The target is an OmpA family protein from Amaricoccus, possibly a single domain of it: ACKPRRRRLARAPIAFAPGSAELAAESGAVLDEVATALGACPDVALEIGGHTDSEGSESGNQQLSQRRAEAVLAALRERGLALPQATARGYGESRPVADNGTAEGRAQNRRIAFSPLQAEGDEEGSGDGPQ

The starting design is a 91-residue minibinder: SLFERLINSFSDPFIRRKLLELKRKIQKVYREARKTGDARRGVREARRLVEEFLREMKEYLKGMKKGVDIIAIMRYFLDNVIDDIQDELEQ

This is the structural model for those sequences.
Amino acid sequence: ACKPRRRRLARAPIAFAPGSAELAAESGAVLDEVATALGACPDVALEIGGHTDSEGSESGNQQLSQRRAEAVLAALRERGLALPQATARGYGESRPVADNGTAEGRAQNRRIAFSPLQAEGDEEGSGDGPQ
Amino acid sequence: SLFERLINSFSDPFIRRKLLELKRKIQKVYREARKTGDARRGVREARRLVEEFLREMKEYLKGMKKGVDIIAIMRYFLDNVIDDIQDELEQ
């Protein structure tokens, strides 16, 4: 089984137009790189997680992050990836990775995280079939 | 290549020139590390060059609305370059 390069996936900085799920043009190069990495592992189960900074309402950020994650999944599929085991999930502002009190920290929190799912019963890690 | 993709993301001549400079410096570090077989020193020096570059870009982009996002994209690509260098040198 294939193990995707986790740092290339989990740290990919995807930008959007302000307040929107429209992908910013500068994210095209990042999406190309993610698609290349994922193309090497087409069967990987993957979560595409959307995250916001703390500006705005929690419910609005939840919805925005969900739409952004969905836009990224669509953009990867548009690049030719089937990704039959990929999901898109918004987390809103609930999982910050940096200080929301600074512009730099807020920019880091506005992110898409590509996380290979550790499925319950990971067949390749168990040795005895589904766990 | 990752450097080509990153450079082609920008039209700003200062940024493009600095990225080309960094590419040449990292290529030199890579060649020296291959020659000596000292992968750890090569990766450490490449990392130092990347961090120096990012500090300069952070100052250059200070106050620009997209500056922090641009730094994040640069770091992403350059960290991937470092990972590739490490993988190449440790084979």
């Amino acid at each position: 089984a294939c193990k995707p390069r986790r740092r290339r996936l989990a740290r990919a900085p995807i930008a959007f137009a302000p307040g929107s799920a429209e992908l910013a043009a500068e994210s095209g190069a990042v999406l190309d790189e993610v698609a290349t990495a994922l193309g090497a592992c087409p069967d990987v189960a993957l979560e595409i997680g959307g995250h916001t900074d703390s500006e705005g309402s929690e419910s609005g950020n939840q919805q925005l992050s969900q739409r952004r994650a969905e836009a990224v999944l669509a953009a990867l599929r548009e690049r030719g990836l089937a990704l039959p085991q990929a999901t898109a999930r918004g987390y809103g502002e609930s999982r910050p990775v940096a200080d929301n009190g600074t512009a730099e920290g807020r920019a880091q929190n506005r992110r898409i995280a590509f996380s290979p799912l550790q499925a319950e019963g990971d067949e390749e890690g168990s040795g005895d079939g589904p766990q | 290549s990752l450097f080509e993709r990153l450079i082609n993301s920008f039209s700003d001549p200062f940024i493009r020139r600095k990225l080309l400079e960094l590419k040449r410096k990292i290529q030199k570090v890579y060649r020296e590390a291959r020659k000596t077989g000292d992968a750890r020193r090569g990766v450490r020096e490449a990392r130092r060059l990347v961090e120096e570059f990012l500090r300069e870009m952070k100052e250059y982009l200070k106050g620009m609305k997209k500056g922090v996002d641009i730094i994040a994209i640069m770091r992403y690509f350059l960290d991937n370059v470092i990972d590739d260098i490490q993988d190449e040198l440790e084979q």

The site combines a helical surface of the target, bearing Glu26, Ala29, Val30 and Glu33, with a loop region that includes Arg8, Arg11, Ala12 and Pro13. It thus offers small nonpolar side chains flanked by acidic and basic ones. The starting design meets it mainly through helix 4, with further contacts from helix 1 and from Lys66 in a loop. All structures and binding outcomes described here are computational estimates, and none has been measured.

## Mutant 1: K66Y and D69M

The pair K66Y and D69M is computed to be unfavorable relative to the starting design. Binder Lys66 originally forms a salt bridge with target Glu26, while Asp69, in helix 4, only grazes target Ala107 and Arg110. The mutant cannot be placed reliably on the target, so its contacts are unknown. Loss of the salt bridge is a plausible cause, although the two substitutions cannot be separated.

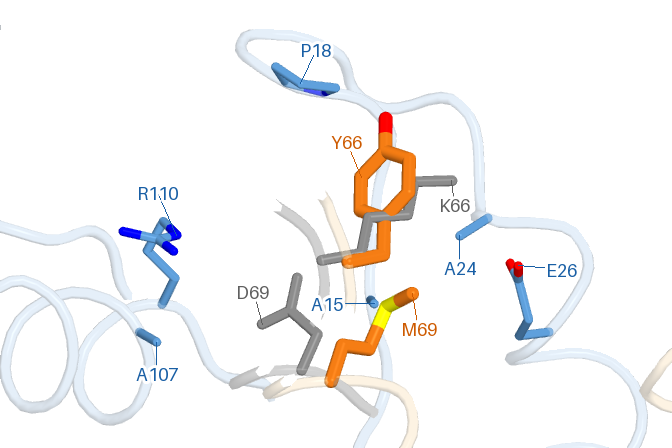
K66Y and D69M near target Glu26, Ala107 and Arg110, with old side chains in gray, new ones in orange and target residues in blue. These views use one predicted model apiece and draw its polar contacts as dashes; only those that persist from model to model count as bonds in the text.

## Mutant 2: N80D

With N80D, predicted binding is much weaker. Asn80, in binder helix 4, lies against target Arg8, and an aspartate might seem a natural partner for that arginine, yet no dependable binding mode emerges. The contacts do not explain this. One possibility is that another negative charge is poorly tolerated among binder Asp79, Asp83 and Asp84.

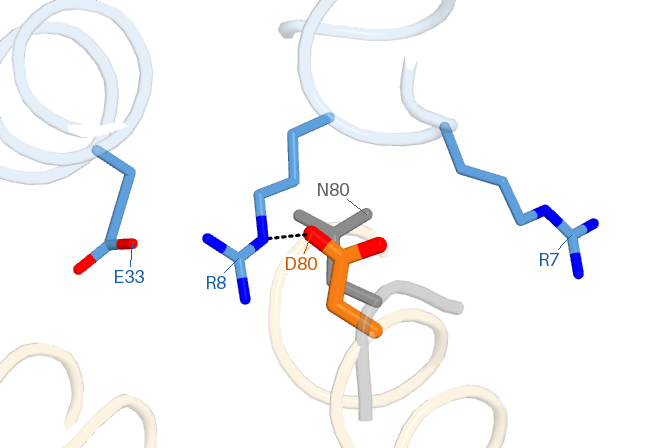
N80D beside target Arg7, Arg8 and Glu33.

## Mutant 3: A72Y and F77Y

Combining A72Y and F77Y gives a far poorer predicted binder. In the starting design these helix 4 residues cover nonpolar surface: Ala72 rests on target Pro13, and Phe77 on Ala29 and Val30. The mutant's position on the target is uncertain. Tyrosine may be too large at 72, or its hydroxyl hard to bury at 77.

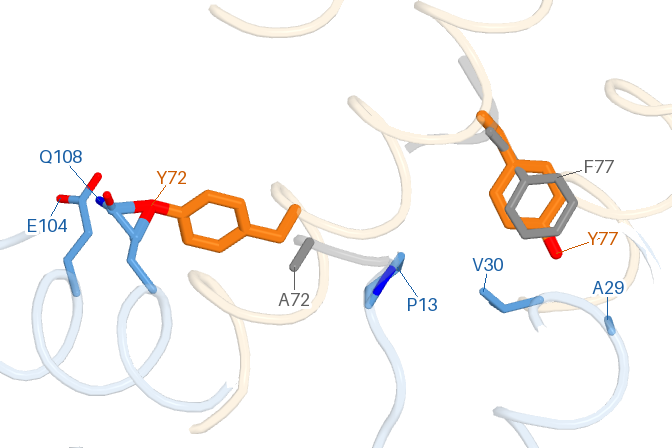
A72Y and F77Y with target Pro13, Ala29 and Val30.

## Mutant 4: D69E and Y76R

Together, D69E and Y76R are expected to reduce affinity sharply. Whereas binder Asp69 is peripheral, Tyr76 is central, hydrogen bonding to the backbone of target Arg8 and packing against Arg8, Arg11, Ala12, Pro13, Val30 and Glu33. No credible complex is obtained for the mutant. Arginine at 76 would remove the aromatic ring and bring positive charge toward an arginine-rich loop. The starting design remains the running best.

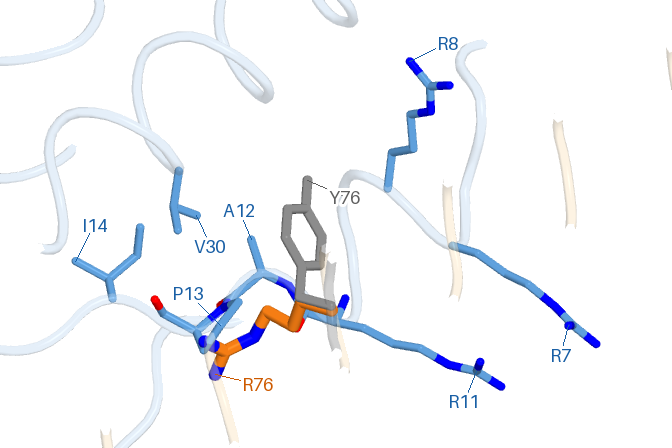
Y76R, laid onto the earlier design's pose, among target Arg8, Arg11, Ala12, Pro13 and Val30.

## Mutant 5: D69E

On its own, D69E is computed to be favorable, and the mutant becomes the running best. The longer side chain exchanges marginal contact with target Ala107 and Arg110 for equally marginal contact with Glu26, which does not account for the gain. The result does, however, point to Y76R as the damaging substitution in the previous mutant.

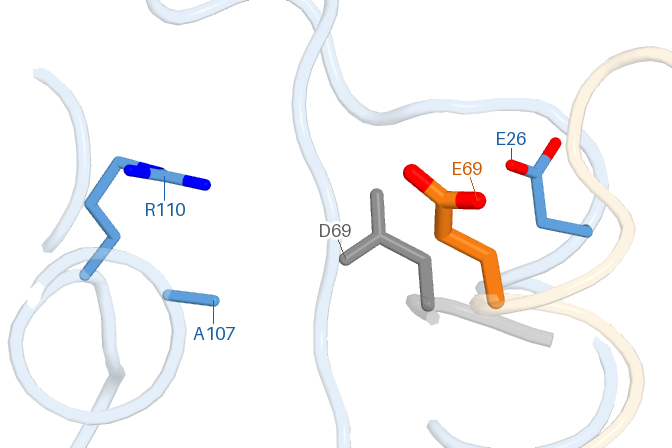
D69E with target Glu26, Ala107 and Arg110.

## Mutant 6: L2Y and K66E

Predicted binding is far weaker when L2Y and K66E are added. In the running best, Leu2 of binder helix 1 contacts target Arg8 and Glu33, and Lys66 both lies against and pairs with Glu26. The mutant has no well-defined placement. Reversing the charge at 66 would turn attraction into repulsion, which fits the earlier loss with K66Y, though the bulkier Tyr2 may also contribute.

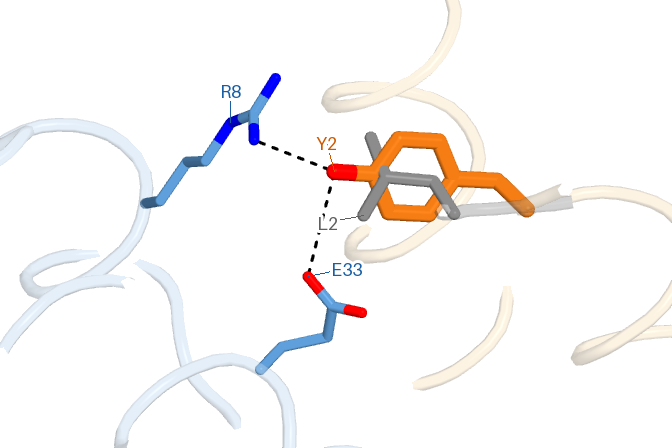
L2Y next to target Arg8 and Glu33.

## Mutant 7: L2A and F77Y

The mutant carrying L2A and F77Y is a much poorer predicted binder. Alanine would give up much of the surface that binder Leu2 presents to target Arg8 and Glu33, while tyrosine adds a polar group where Phe77 meets Ala29, Val30 and Glu33. The modelled complex is too uncertain to interpret. F77Y has now accompanied two large losses, but neither isolates it.

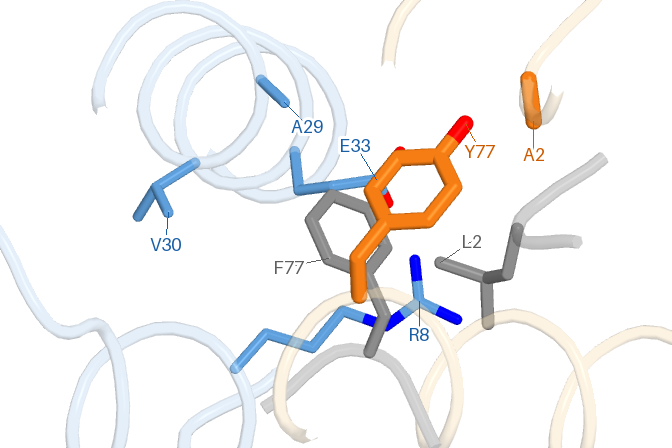
L2A and F77Y with target Arg8, Ala29, Val30 and Glu33.

## Mutant 8: Y30R

Y30R leaves predicted binding essentially unchanged and is not carried forward. Position 30 lies in binder helix 2, and neither side chain makes lasting contact with the target, which probably explains the tolerance. Elsewhere, binder Arg5 gains packing against target Asp32 without evident benefit.

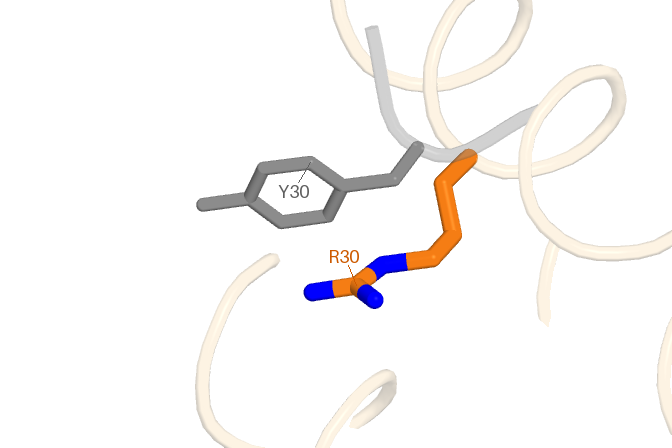
Y30R, with no target residue close enough to be drawn.

## Mutant 9: D84R

D84R is computed to be strongly unfavorable. Asp84, in binder helix 4, forms salt bridges with the target's Arg5 and Arg8, and its replacement leaves the binder without a reliable docking position. The likely reason is electrostatic, since arginine both removes these pairings and confronts the basic loop with a like charge.

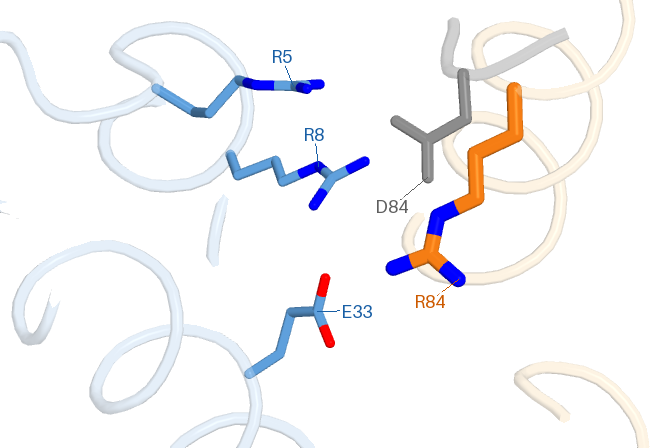
D84R facing target Arg5, Arg8 and Glu33.

## Mutant 10: V68F and Y76W

V68F with Y76W is expected to enhance affinity, and both enter the running best. Binder Val68 has no persistent target contact in the preceding best design, whereas Phe68 reaches Ala103, Glu104 and Ala107. Trp76 keeps the hydrogen bond to the target's Arg8 backbone and the packing on Ala12, Pro13, Val30 and Glu33, but no longer packs against Arg8 or Arg11.

The binder also shifts. Its Arg5 gains contact with target Asp32 and its Glu69 with Ala15, while its Arg47 approaches the like-charged Arg8. Binder Lys66 and Asn80 lose their packing on Glu26 and Arg8, respectively, and Asp83 loses a salt bridge to Arg11. Greater aromatic coverage may outweigh these costs, but neither substitution can be credited alone.

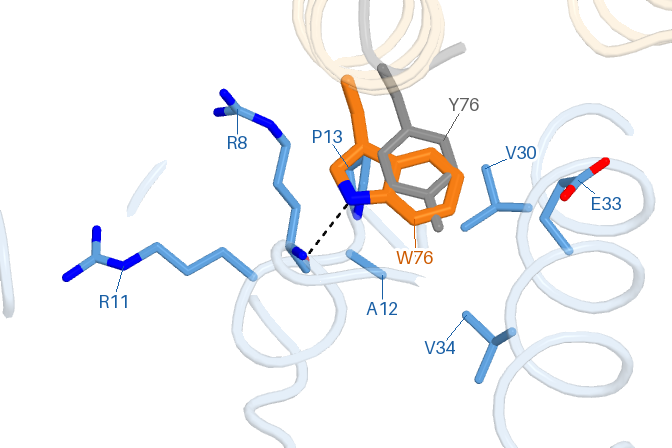
Y76W among target Arg8, Ala12, Pro13, Val30 and Glu33.

## Mutant 11: D83W and D87W

Introducing D83W and D87W makes predicted binding much weaker. In helix 4, Asp83 forms salt bridges with target Arg7 and Arg8, and Asp87 with Arg7. The tryptophans instead lie against Gly129 and Pro130 near the target's C terminus, with Trp83 still touching Arg7. The backbone hydrogen bond of binder Trp76 moves from Arg8 to Ala10, and binder Asp79 loses its packing on Arg8, although Asn80 gains packing and a hydrogen bond there. The new contacts apparently cannot replace charge pairing with the basic loop.

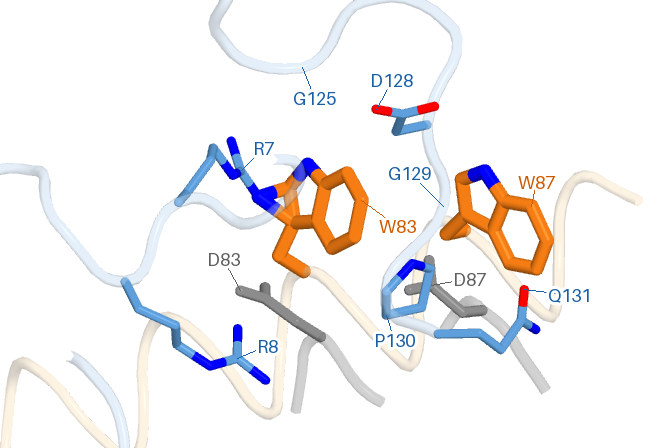
D83W and D87W with target Arg7, Arg8, Gly129 and Pro130.

## Mutant 12: L2E

L2E yields a poorer predicted binder. Binder Leu2 now packs against target Arg6 and Glu33. Glutamate retains only the Glu33 contact, placing negative charges side by side, and binder Asn80 also loses contact with Arg6. Repulsion and reduced packing probably both contribute.

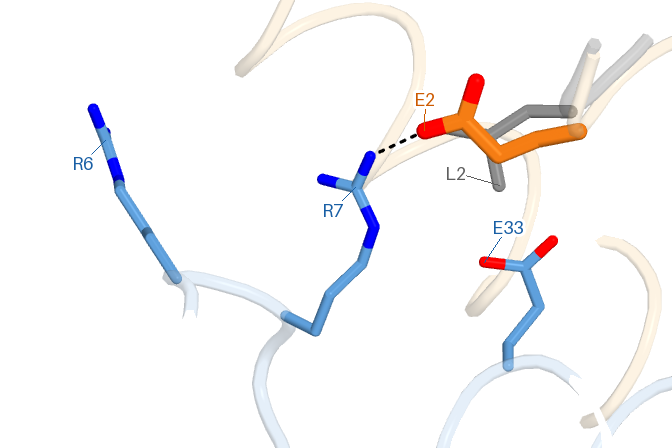
L2E near target Arg6, Arg7 and Glu33.

## Mutant 13: R5K and F77V

Predicted binding is stronger with R5K and F77V, and this mutant becomes the running best. In binder helix 1, Arg5 lies against target Ala29, Asp32 and Glu33 and forms a salt bridge with Glu33. Lys5 keeps the Ala29 and Asp32 contacts and moves the salt bridge to Asp32. Val77 merely brushes Val30, giving up the packing of Phe77 on Ala29, Val30 and Glu33. A ring at 77 is therefore dispensable in this context, but the contacts do not reveal which substitution provides the gain.

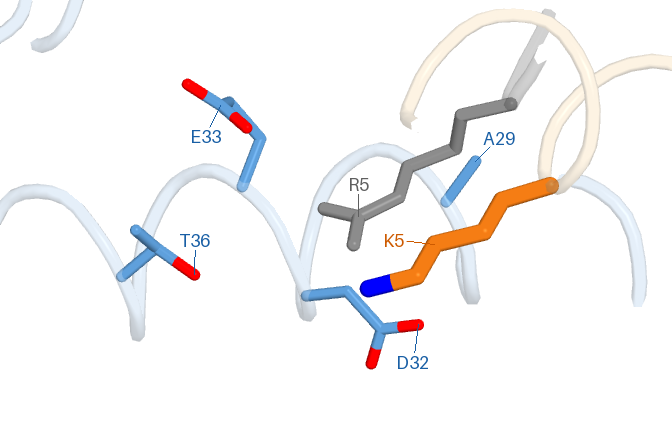
R5K with target Ala29, Asp32 and Glu33.

## Mutant 14: K5W and A72E

A large reduction in affinity is expected from K5W and A72E. Tryptophan cannot reproduce the salt bridge between binder Lys5 and target Asp32, and glutamate introduces charge where Ala72 rests on target Pro13. No trustworthy arrangement of the two proteins is found, and either substitution could be responsible. As with A72Y, a larger residue at 72 accompanies the loss.

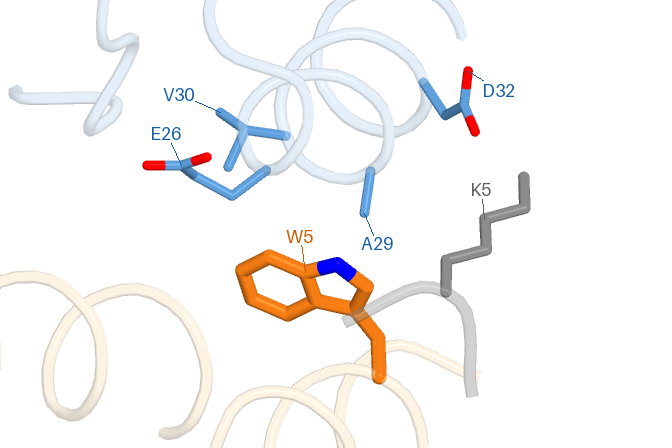
K5W near target Glu26, Ala29, Val30 and Asp32.

## Mutant 15: D79E

D79E is computed to be roughly neutral, so the running best keeps Asp79. At this helix 4 position both acids pack against target Arg8 and form a salt bridge with it. The flexible arginine presumably accommodates either length.

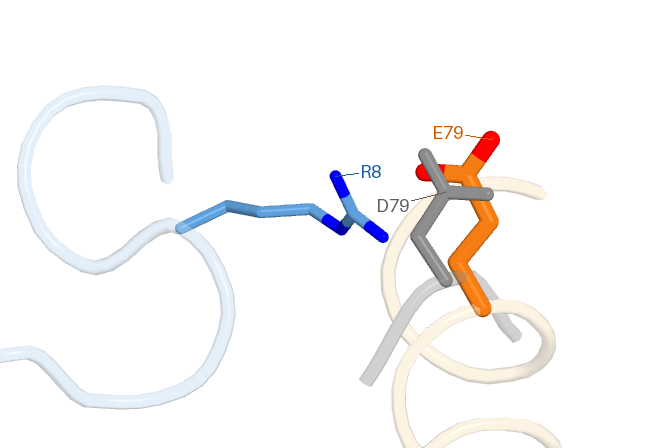
D79E beside target Arg8.

## Mutant 16: S9G

S9G produces a better predicted binder and is retained. Ser9, in binder helix 1, makes only glancing contact with target Ala25 and Glu26, whereas Gly9 forms a backbone-to-backbone hydrogen bond with Glu26. Removing the side chain probably lets the two main chains approach more closely.

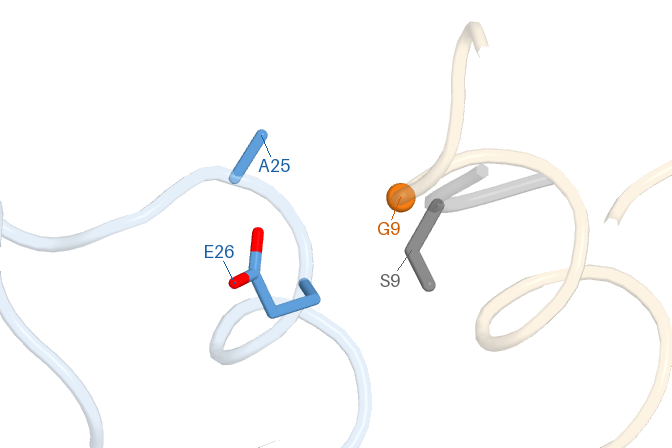
S9G next to target Ala25 and Glu26.

## The resulting design and the target's preferences

The best design overall carries R5K, S9G, V68F, D69E, Y76W and F77V: SLFEKLINGFSDPFIRRKLLELKRKIQKVYREARKTGDARRGVREARRLVEEFLREMKEYLKGMKKGFEIIAIMRWVLDNVIDDIQDELEQ

Its predicted binding is far stronger than that of the starting design, and its interface is modelled with confidence.

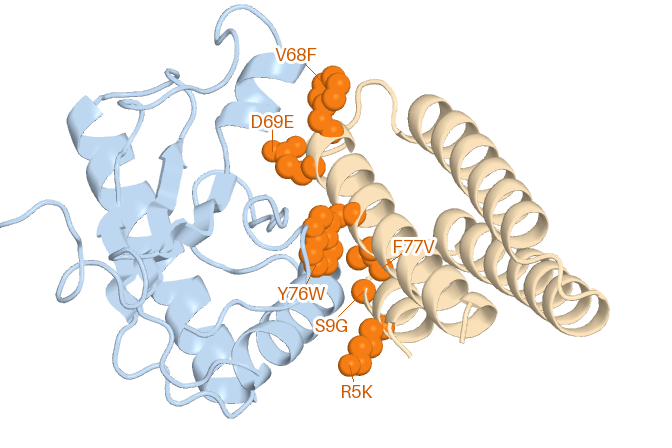
The whole final complex, with the target in pale blue, the binder in pale orange and the side chains that differ from the start as orange spheres.

The predictions favor a nonpolar center on binder helix 4. A large aromatic residue at 76 covers target Ala12, Pro13 and Val30 and hydrogen bonds to the Arg8 backbone, supported by Ile73 and a small Ala72 against Pro13. Phe68, introduced together with Trp76, extends coverage to target Ala103 and Ala107, while valine suffices at 77. In helix 1, leucine suits position 2, and glycine at 9 permits backbone contact with target Glu26.

Around this center, the predictions favor complementary charges. Binder Lys5 and Lys66 pair with target Asp32 and Glu26, and binder Glu69, Asp83 and Asp84 pair with target Arg110, Arg8 and Arg6, respectively. Either acid serves at 79, but neutral asparagine is preferred to aspartate at 80. The substitutions to avoid are arginine at 76 or 84, glutamate at 2, and joint replacement of Asp83 and Asp87 with tryptophan. Enlarging Ala72, replacing Lys66, and introducing Trp5 or Tyr77 also appear unfavorable, although each is tested only alongside another substitution.